Researcher: How does a nanobody grip a surface where acidic and basic side chains sit right beside small hydrophobic patches? That is the problem at this site on peptide methionine sulfoxide reductase MsrA, an enzyme that repairs oxidized methionine.

The target sequence is: MKRIILLILSMMFSFSGFAKPSAKKGGPVSTEVSYLAGGCFWGMEDLIRKLPGIIDVKVGYMGGNVNNATYNIVKTGTSGHAETVKVTFDPSKLKYEDLLLFFFKVHDPTTENRQGNDIGTQYRSEIFYTSEEQKETAERVKARVDKSGAWGKPAVTKIEKAGQFWTAEEYHQDYLVKNPGGYTCHFIRPMTF

The starting nanobody is: QVQLQESGGGLVQAGGSLRLSCAASGRTSSIYAMAWFRQTPGKEREFVAAIRWVGGRTLYADSVKGRLTISRGNAKNTVSLQMNVLKPDDTAVYYCAAEVIETGSNGPYWGQGTQVTVSS

This is the structural model for those sequences.
Amino acid sequence: MKRIILLILSMMFSFSGFAKPSAKKGGPVSTEVSYLAGGCFWGMEDLIRKLPGIIDVKVGYMGGNVNNATYNIVKTGTSGHAETVKVTFDPSKLKYEDLLLFFFKVHDPTTENRQGNDIGTQYRSEIFYTSEEQKETAERVKARVDKSGAWGKPAVTKIEKAGQFWTAEEYHQDYLVKNPGGYTCHFIRPMTF
Amino acid sequence: QVQLQESGGGLVQAGGSLRLSCAASGRTSSIYAMAWFRQTPGKEREFVAAIRWVGGRTLYADSVKGRLTISRGNAKNTVSLQMNVLKPDDTAVYYCAAEVIETGSNGPYWGQGTQVTVSS
Repeated sequence: MKRIILLILSMMFSFSGFAKPSAKKGGPVSTEVSYLAGGCFWGMEDLIRKLPGIIDVKVGYMGGNVNNATYNIVKTGTSGHAETVKVTFDPSKLKYEDLLLFFFKVHDPTTENRQGNDIGTQYRSEIFYTSEEQKETAERVKARVDKSGAWGKPAVTKIEKAGQFWTAEEYHQDYLVKNPGGYTCHFIRPMTF
Repeated sequence: QVQLQESGGGLVQAGGSLRLSCAASGRTSSIYAMAWFRQTPGKEREFVAAIRWVGGRTLYADSVKGRLTISRGNAKNTVSLQMNVLKPDDTAVYYCAAEVIETGSNGPYWGQGTQVTVSS
């Protein structure tokens, strides 16, 4: 009999715990996560973190079957992982669709398993979706980019379900903030899709 | 174009405090972050601290954590670097940088620098 009362109280607390405040000014923002691969994650991080509505960007590895991925393993090109940015953003300030349109402006999506002079499967163009809504949006944006003709060739960007994200070593985080003028092959192109 | 003007540098005794300021002018609406770097003769510029405009997220070099604090200034488009418990090793020219979103080039805009000298 006492255990039935505890179950009801647990449900009431769980309900209260899930109801994040939306009525207070300056309260917690909702967040959404996107995983994007567009070549060397130093350059991808540098440009994506600059968008209004971005809360955080982490660099890491995704898409392969090697667990506990490290830079030394991934740089061989044999792990199946892509260099990937984990983008945390406020969807009320930045739509996922607009994040993807920016993604297609900052890297060349038309080359298989390379980005500029960075050659290997770890430098591929790939969108890792976290929901059916993200998948549908990614497919629509990729088709829009192709229809625009802005790149002159179809995007080869893979669209796959997100798996485990392996956070890269601290040395790689915020690399171009710490080392301005460091290596990048990424820039914002004056494209319209 | 963004122009940056540092101020607040000078001579201070070890253990002392100093507050640097950087004011941005020109096309400031595209600024997304500001930062401090420092340089001693014969060495490359070293990252010190950065602050983002939106959300105010900060990043610090390990060598300055707990002693130096970056914050938004009172005036629009300014940042400050509060420097506490200064050491002779903190002697450097301190540069302000502004990062912007622009088509093409990725480089930040730089100030002219302000000298900080910490005497033992």

Modeller: Every structure and effect here comes from a computed prediction of the interface, not from measurement. Numbering runs sequentially along each chain, without an antibody scheme.

Researcher: Start with E99Q. The binder's Glu99, in CDR3, forms a salt bridge with the target's Arg49 but also lies near its like-charged Asp46. Evaluate the effect on affinity.

Modeller: Predicted affinity decreases, and the mutant has no reliable binding position. Glutamine keeps the shape but drops the charge, so the bridge probably matters more than any repulsion from Asp46.

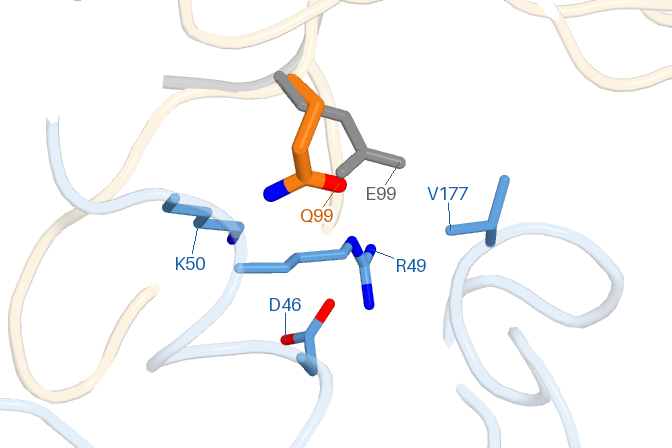
E99Q laid onto the earlier pose near Asp46, Arg49 and Lys50, with the old side chain gray, the new one orange and target residues blue. Throughout, dashed lines are the polar contacts of just the one model drawn; a bond that most other predictions lack is treated as absent in the text.

Researcher: The binder's Ala33, in CDR1, makes no lasting target contact. What does A33D do to affinity?

Modeller: It reduces it in the prediction, and the placement is uncertain. No lost contact explains this, though a charge may be costly to fit where a methyl group sat. The starting design remains the running best.

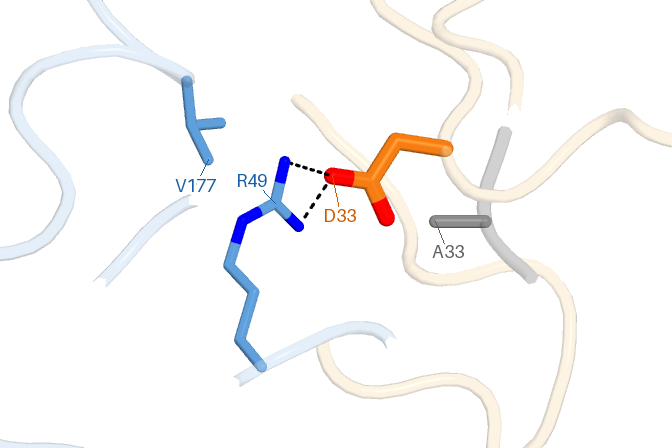
A33D with the target's Arg49 and Val177.

Researcher: Could W53R+N106Q boost binding? The binder's Trp53, in CDR2, has no stable contact, while its Asn106, in CDR3, hydrogen-bonds to the backbone of the target's His186.

Modeller: Yes, predicted binding improves, and this becomes the running best. Neither new residue holds a consistent contact, so the contacts don't explain the gain, and neither swap can take the credit alone.

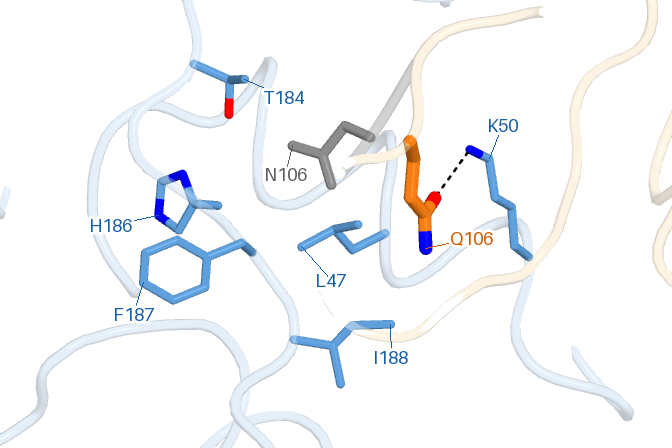
N106Q near the target's Thr184, His186 and Ile188.

Researcher: In that design, the binder's Tyr32 in CDR1 rests against the target's Arg49 and Lys50 and hydrogen-bonds to the Arg49 backbone. Evaluate Y32F.

Modeller: Predicted affinity increases, so Phe32 is carried forward. It lies against the same two residues without the hydrogen bond. The ring seems to be the useful part, and the hydroxyl may not repay the cost of shedding its water.

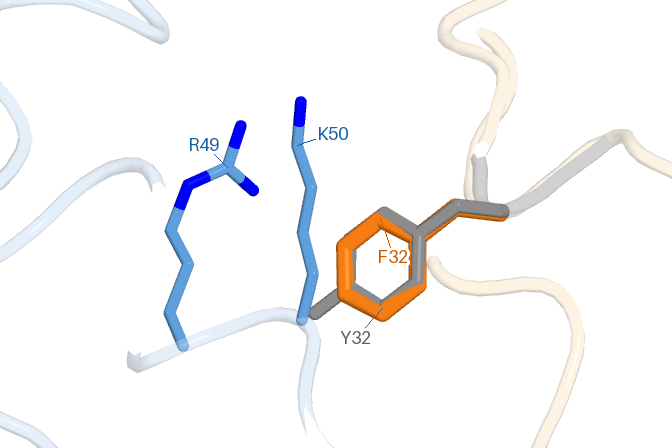
Y32F beside the target's Arg49 and Lys50.

Researcher: What does E99Q do on this background, where the binder's Glu99 still pairs with the target's Arg49 near Asp46?

Modeller: It sharply reduces predicted affinity, leaving no dependable pose. The neutral amide apparently cannot replace the charge here either.

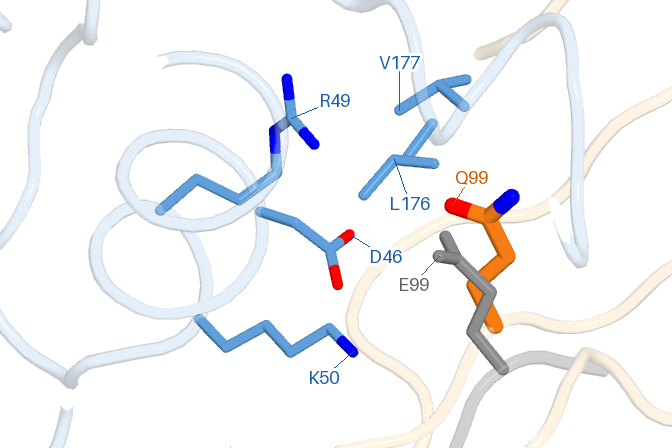
E99Q near the target's Asp46, Arg49 and Lys50.

Researcher: The binder's Gly107, in CDR3, has no regular contact with the target. Could G107W strengthen binding?

Modeller: Yes, the prediction is for stronger binding, and this is the new running best. Trp107 lies against the target's Val177 and Pro180 and hydrogen-bonds to the Val177 backbone. An indole offers both a broad nonpolar face and an NH donor, which probably suits this patch.

Other contacts shift too. The binder gains hydrogen bonds from Arg52 to the target's Ile55 backbone, from the Val100 backbone to Lys50, and from Gln106 to Asp46. Its Phe32 leaves Arg49, and its Pro108 and Trp110 leave Pro180.

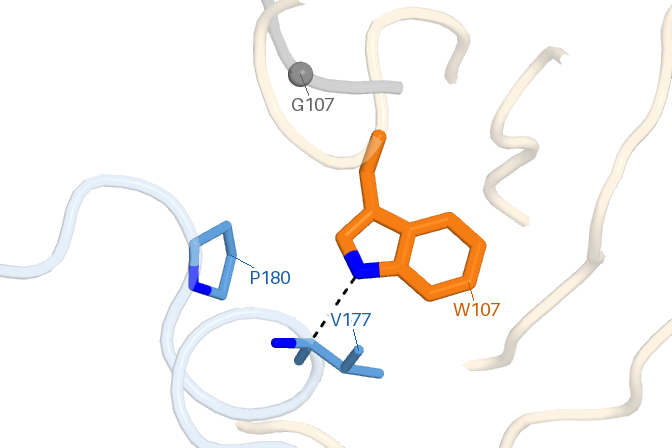
G107W at the target's Val177 and Pro180, with the old binder laid onto the new pose.

Researcher: The binder's Leu59, in CDR2, nestles against the target's Asp174, Val177 and Lys178. Evaluate L59E.

Modeller: Predicted affinity decreases steeply, and the mutant cannot be placed with confidence. Although Lys178 offers a positive charge, glutamate would put a carboxylate beside Asp174 and nonpolar Val177, probably a poor trade for leucine's packing.

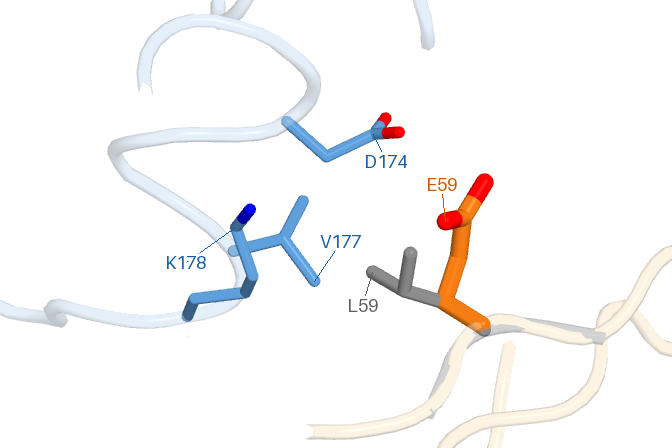
L59E laid onto the earlier pose at the target's Asp174, Val177 and Lys178.

Researcher: What does L59F+E99L do to affinity? It changes that same leucine along with the glutamate that pairs with the target's Arg49.

Modeller: It greatly reduces it in the model, with no trustworthy pose. Losing the charge at 99 could be enough, given E99Q, so this says little about whether phenylalanine fits at 59.

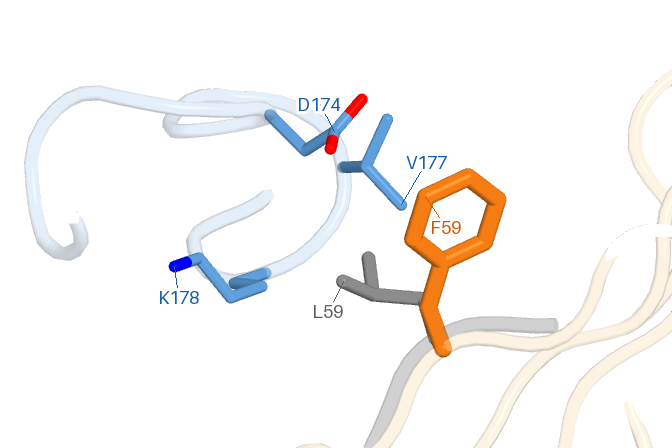
L59F laid onto the earlier pose at the target's Asp174, Val177 and Lys178.

Researcher: The binder's Arg57, in CDR2, forms salt bridges with the target's Asp56 and Asp174, though the target's Lys58 is close. Could R57V boost binding?

Modeller: No, predicted binding falls a long way. Val57 makes no lasting contact. The binder's Phe47 picks up the target's Val177 and its Glu99 pairs with Lys50, but the Arg52 and Val100 hydrogen bonds go, as does Gln106's packing against Asp46. A short, neutral side chain presumably cannot anchor CDR2 to the aspartates.

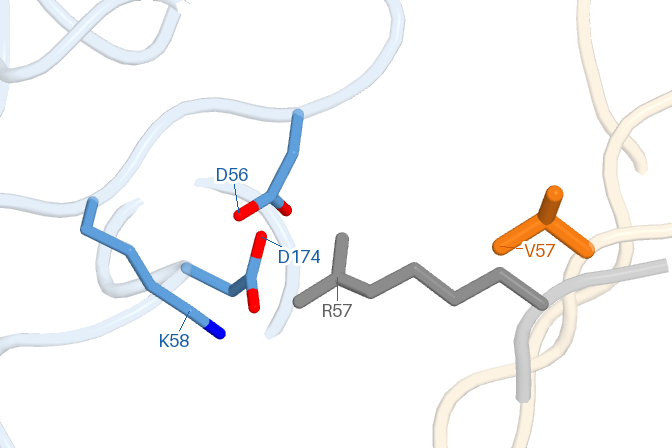
R57V with the target's Asp56, Lys58 and Asp174.

Researcher: Evaluate Q106R. The binder's Gln106 now sits against the target's Asp46, Leu176 and Pro180, with hydrogen bonds to Asp46 and the Gly181 backbone.

Modeller: Predicted affinity increases, making this the running best. Arg106 keeps that packing, forms a salt bridge with Asp46 and hydrogen-bonds to the Pro180 backbone, although the binder's Arg52 loses its bond to Ile55. Arginine probably suits the spot because its long stem packs while its charged tip meets the acid.

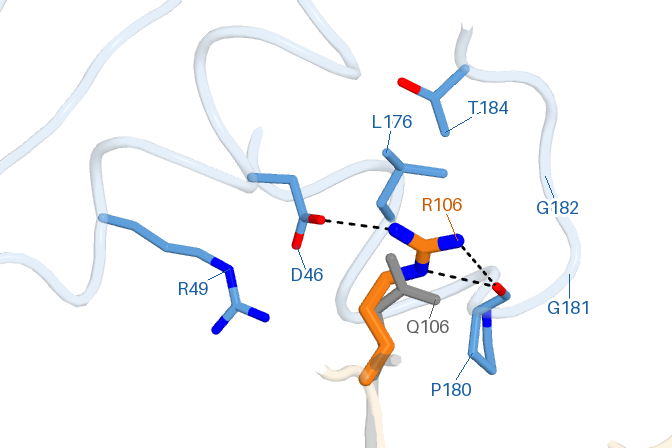
Q106R among the target's Asp46, Leu176, Pro180 and Gly181.

Researcher: Now the binder's Phe32 touches the target's Lys50, and its Glu99 bridges to both Arg49 and Lys50. What does F32Y+E99Q do?

Modeller: It reduces predicted affinity severely, and no pose is reliable. Both swaps go against earlier preferences. Losing both salt bridges is a likely cause, but this mutant cannot separate the effects.

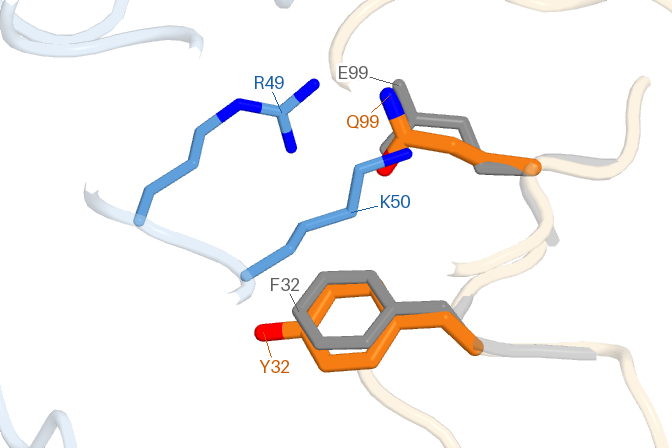
F32Y+E99Q laid onto the earlier pose at the target's Arg49 and Lys50.

Researcher: Could R106Y improve binding? It replaces the binder arginine that pairs with the target's Asp46 and lies along Leu176 and Pro180.

Modeller: No, binding is expected to drop heavily, and the placement becomes uncertain. Tyrosine can donate a hydrogen bond, but it lacks the charge, and its rigid ring may not fit where a flexible chain does.

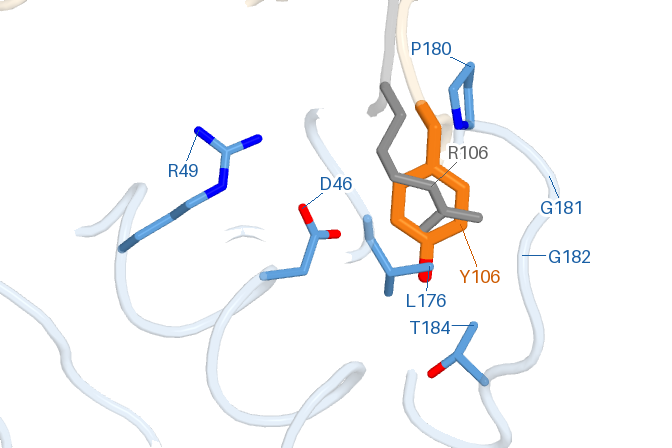
R106Y near the target's Asp46, Leu176 and Pro180.

Researcher: Evaluate R57P+E99F. The binder's Arg57 currently pairs with the target's Asp56 and hydrogen-bonds to the Ile55 backbone, while its Glu99 pairs with Arg49 and Lys50.

Modeller: Predicted affinity decreases greatly, with no convincing pose. Both charged anchors go at once, and proline may also distort CDR2. Removing either charge alone was already costly, so neither swap can be singled out.

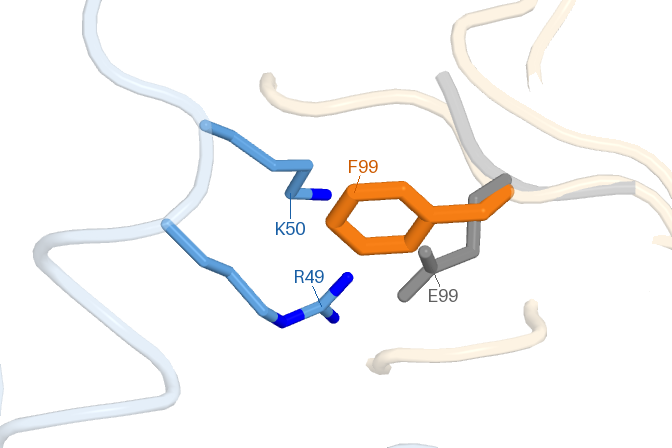
E99F laid onto the earlier pose at the target's Arg49 and Lys50.

Researcher: What does W107L do to affinity? The binder's Trp107 covers the target's Val177 and Pro180 and bonds to the Val177 backbone.

Modeller: It reduces it markedly in the prediction. Leu107 keeps only Pro180. The binder's Phe32 returns to Arg49 and its Pro108 to Pro180, but its Arg106 stops packing on Asp46 and Leu176, and its Val100 loses the bond to Lys50. Being hydrophobic seems insufficient without the indole's reach and NH.

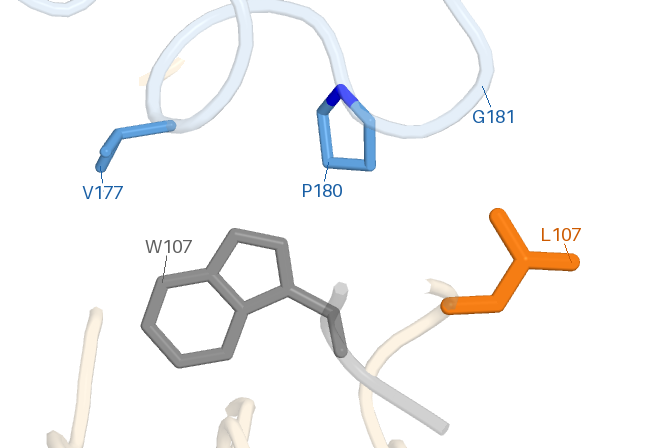
W107L with the target's Val177, Pro180 and Gly181.

Researcher: Could G104D+W107V boost binding? The binder's Gly104, in CDR3, only grazes the target's Leu47 and Lys50, and its Trp107 holds Val177 and Pro180.

Modeller: No, predicted binding is much weaker, and the mutant has no settled position. Valine is smaller still than leucine and likewise has no side-chain donor, which could account for the loss. The effect of Asp104 remains unknown.

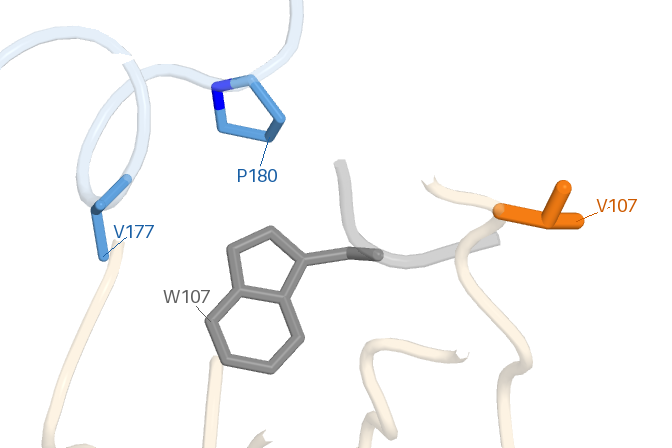
W107V laid onto the earlier pose at the target's Val177 and Pro180.

Researcher: The binder's Thr103, also in CDR3, leans on the target's Ile188. Evaluate T103A.

Modeller: There is no discernible effect on predicted affinity, so the running best keeps threonine. Ala103 only brushes the target's Leu47, Lys50 and Ile188, while the binder's Glu99 adds packing against Lys50. The threonine contact appears to contribute little.

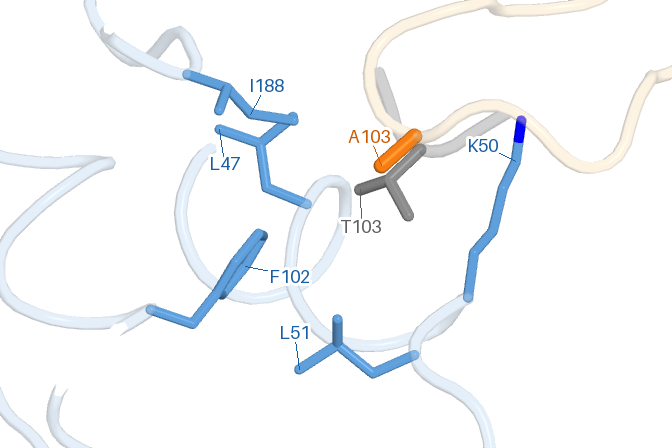
T103A near the target's Leu47, Lys50 and Ile188.

Researcher: What does G104S do, given the binder glycine's faint contact with the target's Leu47 and Lys50?

Modeller: It leaves predicted affinity about level, and glycine stays. Ser104 skims those residues plus Asp46 and Ile188. There seems to be room for a small side chain, but little for it to gain.

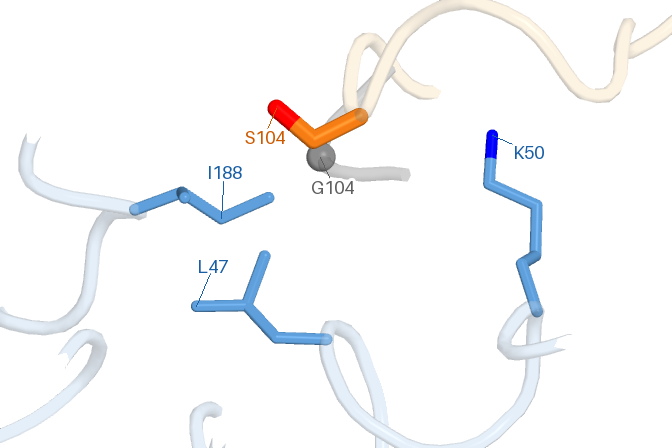
G104S near the target's Leu47, Lys50 and Ile188.

Researcher: Could R106M boost binding? The binder's Arg106 packs against the target's Asp46, Leu176 and Pro180, with a salt bridge to Asp46 and a hydrogen bond to the Pro180 backbone.

Modeller: No, predicted binding falls substantially. Met106 packs against the same three residues, and the binder's Glu99 gains packing on Lys50, but the bridge and hydrogen bond are gone. That suggests arginine's charged, hydrogen-bonding tip is what distinguishes it.

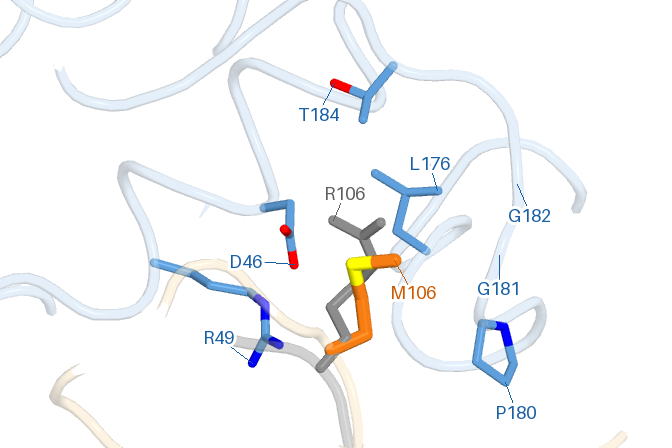
R106M among the target's Asp46, Leu176 and Pro180.

Researcher: Which design comes out best overall?

Modeller: The one carrying Y32F+W53R+N106R+G107W relative to the start, with position 106 reached by way of glutamine. Its predicted binding is far better than the starting design's, and its interface is modelled with confidence.

Its sequence is: QVQLQESGGGLVQAGGSLRLSCAASGRTSSIFAMAWFRQTPGKEREFVAAIRRVGGRTLYADSVKGRLTISRGNAKNTVSLQMNVLKPDDTAVYYCAAEVIETGSRWPYWGQGTQVTVSS

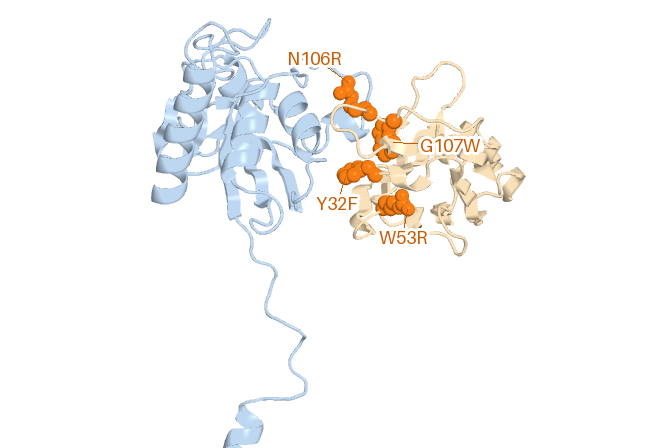
The final complex, with the target pale blue, the binder pale orange and side chains that differ from the start as orange spheres.

Researcher: So what does this target want from a binder?

Modeller: The predictions favor matched charges at three binder positions: Glu99 for the target's Arg49 and Lys50, Arg57 for its Asp56, and Arg106 for its Asp46. They also favor Trp107 spanning Val177 and Pro180 with a backbone hydrogen bond, Leu59 against Asp174, Val177 and Lys178, and phenylalanine over tyrosine at 32, beside Lys50.

The binder's Val100, Glu102 and Ser105 hydrogen-bond to Lys50 through their backbones, and its framework Phe37 and Phe47 meet Pro180 and Lys178, though none of these is varied. Arg53 has no established role, and positions 103 and 104 tolerate the small side chains tried.

The predictions argue against neutralizing any of the three charged anchors, replacing Trp107 with a smaller aliphatic residue, or placing an acid at 33 or 59.